Reading the interface of a nanobody and an esterase

A glutamate on a loop of the target, an esterase from Bacteroidota, puts a negative charge beside a stretch of largely hydrophobic surface. The binder is a 121-residue nanobody directed at this site. Everything said here about binding comes from computed structures and computed outcomes, not from measurement.

Target sequence: MNALCQNTLVSHLGIKVTHLAEGEVLATMPVDDRTRQPMGFLHGGASLAFAETVASIGSLLITDLEAYDIFGTQVSGNHLRSVRSGEVYARASLLHKGRSSHLWDCTISDPRGKLIASIRVVITIVKKR

Starting nanobody: QVQLVESGGGSVQAGGSLRLSCAASGYTLTIIMIAWFRQAPGKGDERVAVIQLGNGTINYADSVKGRFTISQDNAKNTVYLQMNSLKPEDTALYYCASSTVYQPPGSYGNWGQGTQVTVSS

Modelled complex:
């Protein structure tokens, strides 16, 4: 097992990718002791980390990784509905593929399709030296 | 977790050809790169070819350019290495490795057991 992948935020949050295609990524994240805030609801920060992760994965797929690095540089979101348990579902949709940045729209929904959070993510694309 | 199984190795005369297969199973949708490595007797590991599955970007080591071709069959979750104009120097254990969205780019977290290729003069 690659030691660099162990104990990462993604692994600690339990994020699992369920669909990976050009311009679209779907994933799940549990709502449990790892992702809850003190009042027992899904932490808004966990939702932001989830969206950034899913958008970053989408950018990895469409970027020549021998020539470029990618970085999440902005994550902005609105938290619309609370969730106490189960799983949440992210859908990242590519809105703009620029030479130096990608803009992703990420929605997080509950199992019934109710919108939990609406998040915009910017991924910066930088040429390797 | 991703599991990788190589096949297609064997013995061949110099100038001959072999086609290796790397079959992926498990959480294969998260794979972003598959690479072929080789280890010759008494030498370190050499990455001979790599393919990025999402965009099809391919890179070869200088030692195999023009002779080896990496390709993919998405329907079978399989990556191939077509080896032509084989030389005795190509004798090695050939194995594939994968990088997923859960590893740093250029890092390989899953490795196959390998398939032996022997090229006689």
């Amino acid at each position: 097992m690659n030691a660099l992948c162990q104990n990462t935020l993604v692994s600690h949050l339990g994020i699992k990718v369920t669909h990976l295609a050009e311009g679209e990524v779907l994933a799940t994240m549990p709502v449990d002791d790892r992702t809850r805030q003190p009042m027992g609801f899904l932490h808004g920060g966990a939702s932001l980390a989830f969206a950034e992760t899913v958008a970053s994965i989408g950018s990895l797929l469409i970027t020549d990784l021998e020539a470029y690095d990618i970085f999440g540089t902005q994550v902005s979101g609105n938290h619309l509905r609370s969730v106490r348990s189960g799983e949440v579902y992210a859908r990242a949709s590519l809105l703009h593929k620029g030479r130096s940045s990608h803009l992703w729209d990420c929605t997080i929904s509950d199992p019934r399709g109710k919108l939990i959070a609406s998040i915009r993510v910017v991924i910066t694309i930088v040429k390797k030296r | 977790q991703v599991q990788l199984v190589e096949s297609g190795g064997g013995s061949v005369q110099a100038g001959g050809s072999l086609r290796l297969s790397c079959a992926a199973s498990g959480y294969t949708l998260t794979i972003i790169m598959i690479a072929w490595f080789r280890q010759a007797p008494g030498k370190g590991d050499e990455r001979v070819a790599v393919i990025q599955l999402g965009n099809g970007t391919i890179n070869y080591a200088d030692s195999v350019k023009g002779r080896f071709t990496i390709s993919q069959d998405n329907a079978k979750n399989t990556v191939y290495l077509q080896m032509n104009s084989l030389k005795p120097e190509d004798t090695a254990l050939y194995y594939c490795a994968s990088s997923t969205v859960y590893q740093p780019p250029g890092s390989y977290g899953n490795w196959g057991q390998g398939t032996q290729v022997t090229v006689s003069s």

Residues are numbered sequentially along each chain, with no antibody numbering scheme. In the starting model, that glutamate, target E66, forms a salt bridge with binder framework residue R47 and lies against binder N59. Binder Q52 and N55, in CDR2, hydrogen-bond to the target backbone nearby, while binder M33 rests on target L65.

Elsewhere, L29 in CDR1 lies on target strand residues T18 and H19. In CDR3, V101 meets target I57, and Y102 rests on target V10 while hydrogen-bonding to the backbone of target I15 and V17. Each step makes replacements in the running best nanobody and is compared with it.

Step 1. What does Q to F at position 103 do?

Prediction: It scores below the starting design. Binder Q103, in CDR3, has no steady target contact, and with phenylalanine the nanobody cannot be placed confidently. The contacts do not explain the loss, and the start remains the running best.

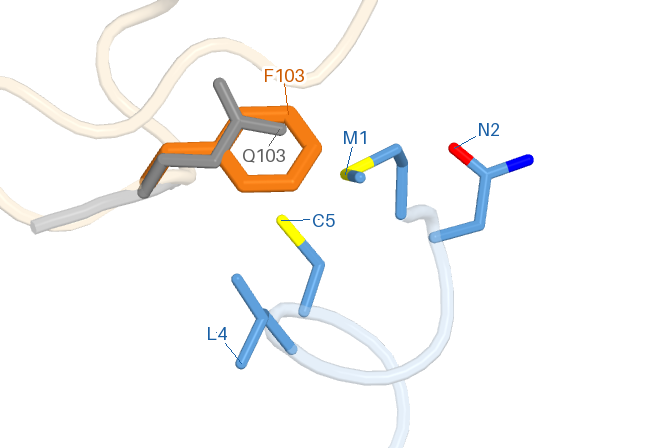
Q to F at position 103 is shown near target N2, L4 and C5, with the old side chain gray, the new one orange and target residues blue. The close-ups each come from a single predicted structure, whose polar contacts are dashed; the text follows the consensus of the predictions, so the two can differ.

Step 2. How does P to I at position 105 fare?

Prediction: The replacement is predicted to be tolerated, scoring about the same. Binder P105, in CDR3, only grazes target L60 and L65, whereas isoleucine packs against both. Hydrophobic contact suits these leucines, but losing proline's rigidity may offset the benefit. Proline stays.

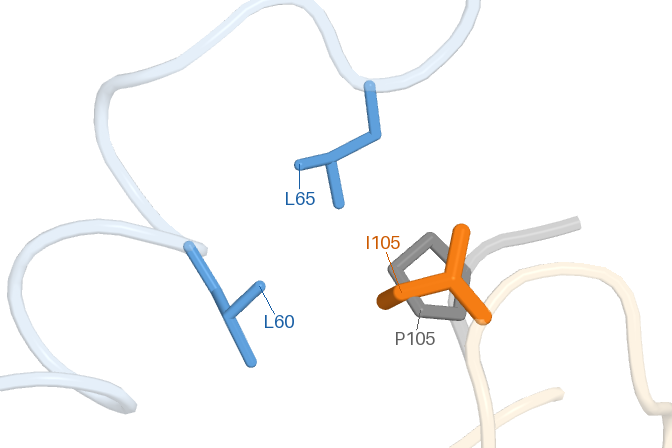
P to I at position 105 is shown with target L60 and L65.

Step 3. What follows from Y to R at position 27, P to Y at position 104 and Y to R at position 108?

Prediction: Together they give a predicted loss. Binder Y27, in CDR1, brushes target K16, while the two CDR3 residues have no lasting contact. Arginine near that lysine could be repelled, but the variant has no reliable pose and no single replacement can be blamed. None is kept.

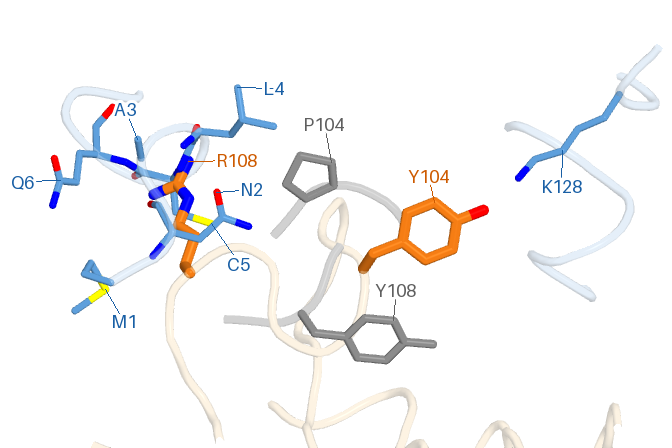
P to Y at position 104 and Y to R at position 108 are laid onto the earlier design's pose, near target N2, L4, C5 and K128.

Step 4. And Y to R at position 108 alone?

Prediction: Predicted binding is weaker. Binder Y108 makes no steady contact with the target, yet arginine here leaves the placement uncertain. The tyrosine, which stays, may help shape CDR3 from within the nanobody.

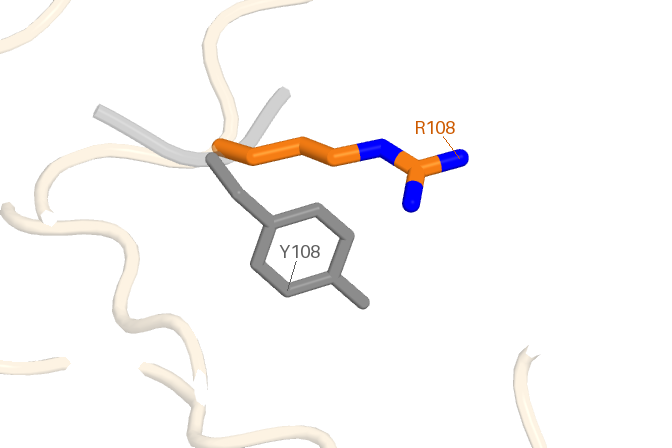
Y to R at position 108 is laid onto the earlier design's pose, with no target residue close enough to draw.

Step 5. What about N to F at position 59, Y to T at position 102 and Y to H at position 108?

Prediction: The combination is predicted to be damaging. It alters the binder's contact with target E66, removes the ring lying on target V10 and again replaces Y108. Threonine probably cannot span the distance that Y102 covers, but without a dependable pose the effects cannot be separated. The set is dropped.

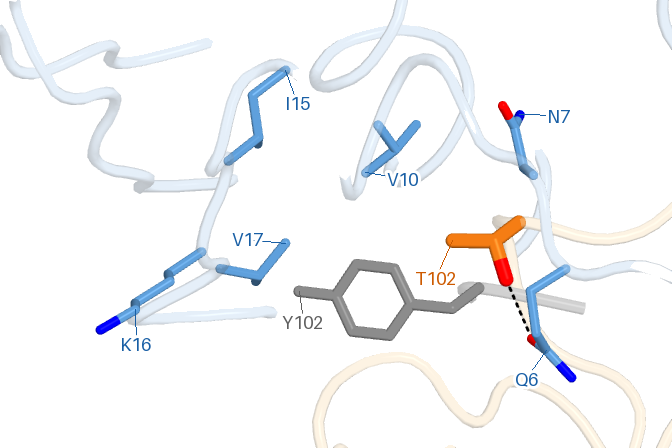
Y to T at position 102 is shown with target V10, I15 and V17.

Step 6. What comes of L to V at position 29, I to V at position 32 and G to T at position 109?

Prediction: This variant scores below the running best. Binder L29 lies on target T18 and H19, binder I32 skims target L65, and G109 in CDR3 has no stable contact. Shorter CDR1 side chains may cover less surface, and threonine restricts the backbone more than glycine. No confident model emerges to test either idea, and none of the replacements is retained.

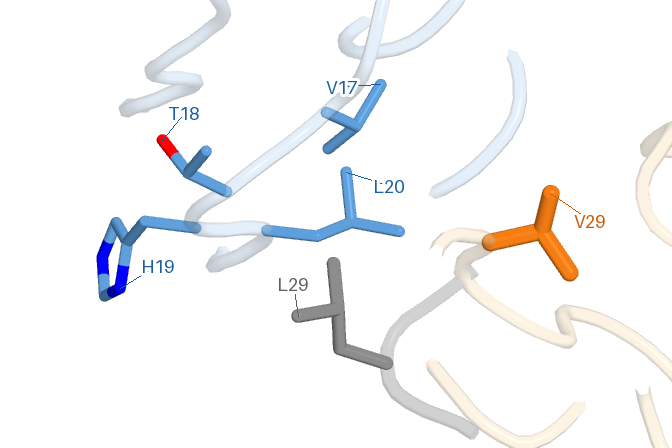
L to V at position 29 is laid onto the earlier design's pose, beside target V17, T18, H19 and L20.

Step 7. How does Y to T at position 108 compare?

Prediction: It is predicted to destabilize the complex. There is no steady target contact to lose, yet the pose becomes unreliable. Since small, neutral threonine and long, charged arginine both do worse, losing the tyrosine seems a likelier cause than either newcomer's chemistry. Binder Y108 stays.

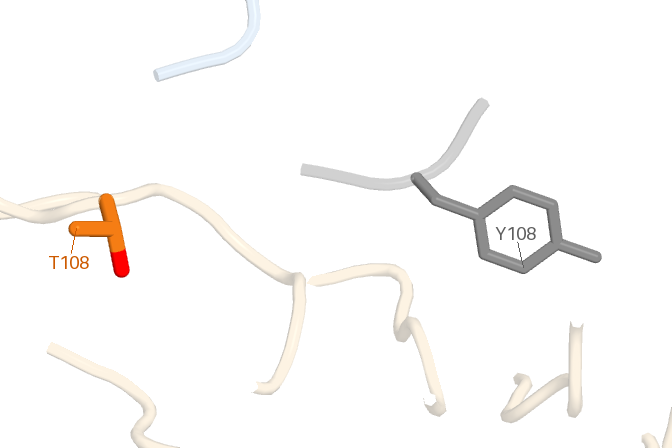
Y to T at position 108 is laid onto the earlier design's pose, with no target residue within drawing range.

Step 8. What is the effect of T to Y at position 30, V to L at position 101 and G to S at position 109?

Prediction: The result is a predicted loss. Binder T30, in CDR1, lightly touches target V17 and L20, and binder V101 sits against target I57. Tyrosine and leucine might crowd this hydrophobic patch, although the variant's position is too uncertain to tell, and the serine could also contribute. The running best is unchanged.

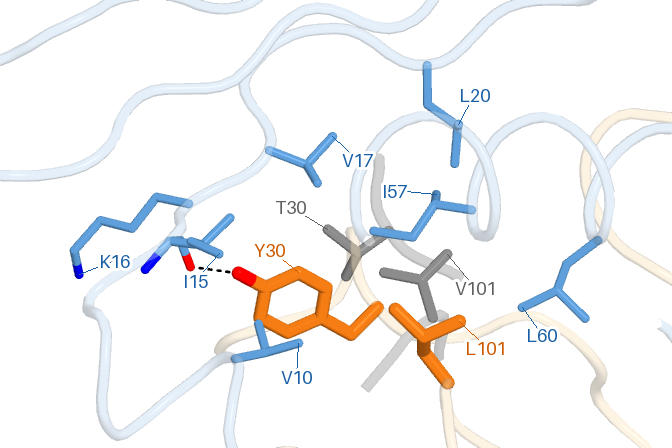
V to L at position 101 and T to Y at position 30 are shown with target V17, L20 and I57.

Step 9. What happens with Q to T at position 52?

Prediction: Predicted binding weakens. Binder Q52 hydrogen-bonds to the backbone of target L60, T63 and L65 and also leans on L65. The threonine variant finds no convincing pose, plausibly because it lacks glutamine's reach and its amide, which both donates and accepts hydrogen bonds. Glutamine is retained.

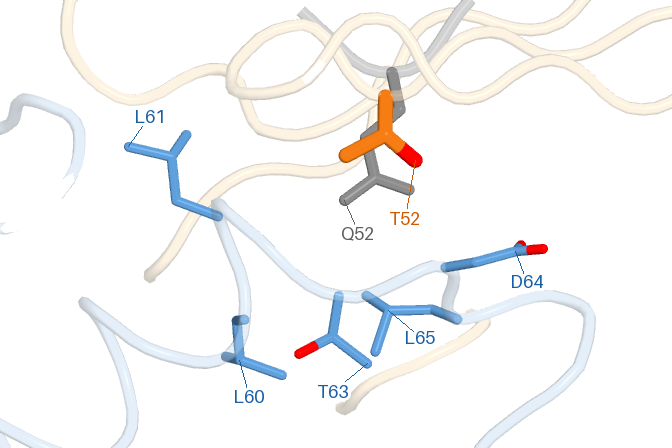
Q to T at position 52 is shown with target L60, T63, D64 and L65.

Step 10. What do L to Y at position 29, G to S at position 54 and N to Q at position 59 do together?

Prediction: They score below the running best. Binder L29 meets target T18 and H19, G54 in CDR2 just reaches target L61, and N59 meets target E66. All three grow, and the first two gain hydroxyls that may be costly to bury. With no trustworthy pose, the cause stays open and the set is discarded.

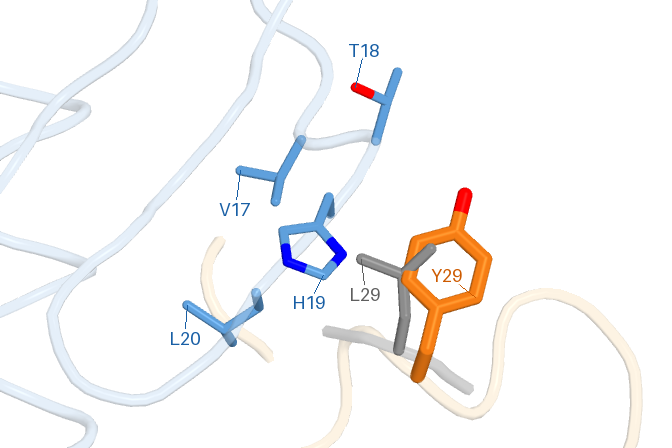
L to Y at position 29 is shown with target V17, T18, H19 and L20.

Step 11. What does N to I at position 59 bring?

Prediction: The replacement is predicted to be damaging. Binder N59 lies against target E66, and with isoleucine the model no longer settles on a placement. A small polar amide is probably a better neighbor for a carboxylate than a branched hydrocarbon is. Asparagine stays.

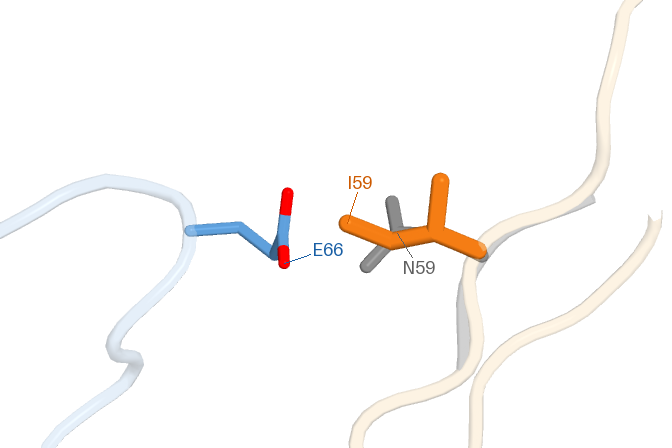
N to I at position 59 is shown with target E66.

Step 12. How does G to Y at position 54 fare?

Prediction: It gives a large predicted gain and becomes the running best. Glycine hardly reaches target L61, whereas tyrosine packs against both L20 and L61. The ring likely fills vacant space and shields these leucines from water.

Neighboring contacts shift too. Binder Q52 gives up its hydrogen bonds to the backbone of target L60 and T63, and now lies against and hydrogen-bonds to target D64. Binder N55 gains a hydrogen bond to the backbone of target L61.

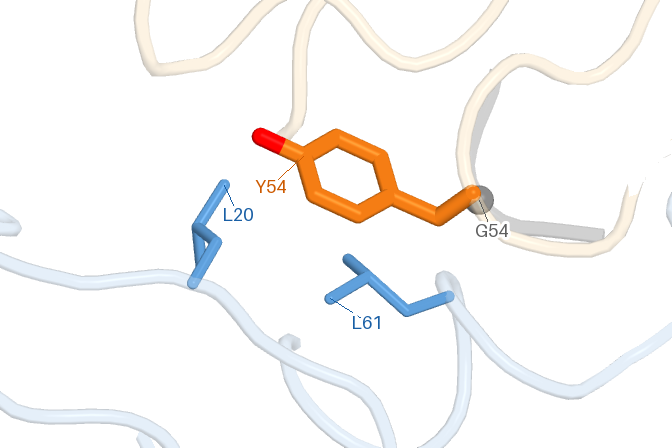
G to Y at position 54 is shown with target L20 and L61.

Step 13. What follows from T to I at position 30?

Prediction: It is predicted to be advantageous and is carried forward. In the running best, binder T30 packs on target V17, while isoleucine only brushes V17 and L20, so direct contact does not explain the gain. Binder Y102 does recover a hydrogen bond to the backbone of target I15, which suggests a subtle repositioning.

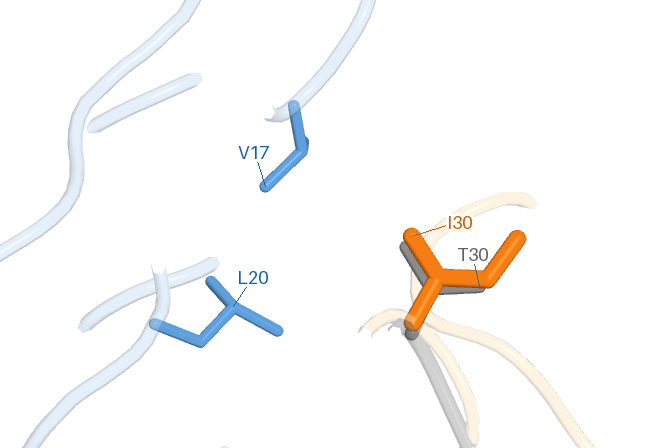
T to I at position 30 is shown with target V17 and L20.

Step 14. What about L to F at position 29, N to H at position 55 and V to I at position 101?

Prediction: Predicted binding is stronger, and all three enter the running best. Binder F29 covers the same target stretch, V17 to L20, as leucine does. Binder I101 keeps target I57 and also reaches V17 and L20, a natural hydrophobic match.

Binder H55 trades asparagine's hydrogen bonds to the backbone of target L61 and T63 for one to the backbone of D64, and lies along target I62, T63 and D64. Binder T57 now meets D64 too, while Y102 loses its bond to target I15. Broader packing may explain the gain, but no replacement can be credited alone.

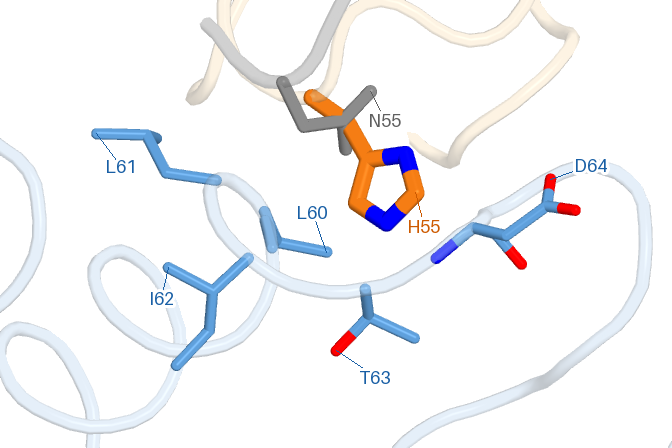
N to H at position 55 is shown with target I62, T63 and D64.

Step 15. What comes of Y to I at position 102, P to I at position 105 and S to W at position 107?

Prediction: The variant scores far below the running best and is set aside. Binder Y102 lies on target V10 and V17 and hydrogen-bonds to the V17 backbone, P105 rests on target L65, and S107 grazes target L4. The variant has no confident placement. Isoleucine at 105 is tolerated in step 2, though in an earlier design, so suspicion falls on the missing tyrosine or the bulky tryptophan.

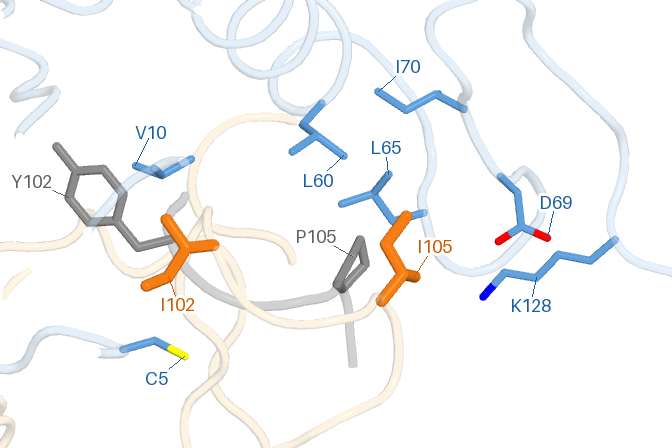
Y to I at position 102 and P to I at position 105 are shown with target V10, L60 and L65.

Step 16. What is the effect of Y to F at position 54, N to G at position 59 and G to N at position 109?

Prediction: They are predicted to destabilize the complex and are not kept. Binder F54 still covers target L20 and L61, but G59 loses the contact with target E66. Binder G109 has a backbone hydrogen bond to target N2, whereas asparagine only skims that residue.

Binder M33 also leaves target E66, and binder H55 exchanges its contacts with target D64 for a hydrogen bond to the T63 backbone. A looser hold on this acidic loop is a plausible cause, though the replacements are not tested separately.

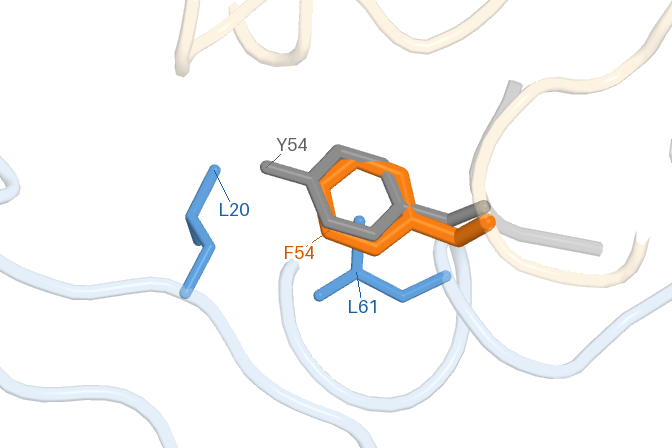
Y to F at position 54 is shown with target L20 and L61.

The best design overall is the one from step 14, carrying F29, I30, Y54, H55 and I101. It scores far above the start and has a confidently predicted interface.

Final nanobody: QVQLVESGGGSVQAGGSLRLSCAASGYTFIIIMIAWFRQAPGKGDERVAVIQLYHGTINYADSVKGRFTISQDNAKNTVYLQMNSLKPEDTALYYCASSTIYQPPGSYGNWGQGTQVTVSS

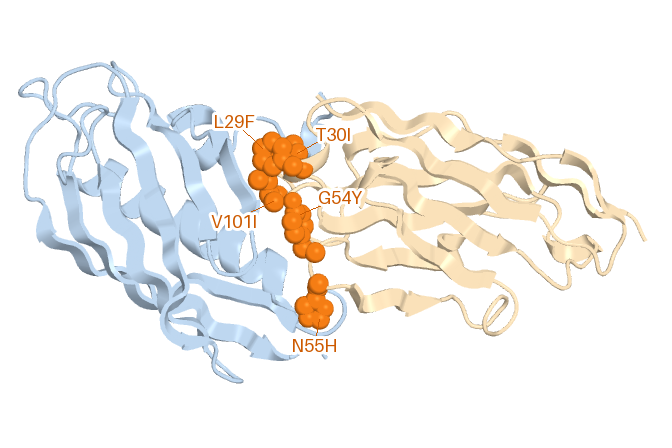
The whole final complex is shown with the target pale blue, the binder pale orange and the side chains that differ from the start as orange spheres.

What does this target want from a binder? The predictions favor hydrophobic cover for target V17, L20, I57 and L61. The clearest case is an aromatic ring at binder position 54. Isoleucine at 30 also helps, while F29 and I101 are supported as part of a group. Binder Y102 adds both a ring against target V10 and a hydrogen bond to the V17 backbone.

Along the target loop from I62 to E66, the predictions favor polar partners: a long amide at binder position 52, a small amide at 59, H55 beside D64, and R47 paired with E66. They argue against shortening Q52, putting a hydrophobic residue at 59 or making Q103 aromatic. They also favor keeping Y108 despite its lack of steady target contact and, less certainly, keeping Y102 and G109, which are replaced only in groups.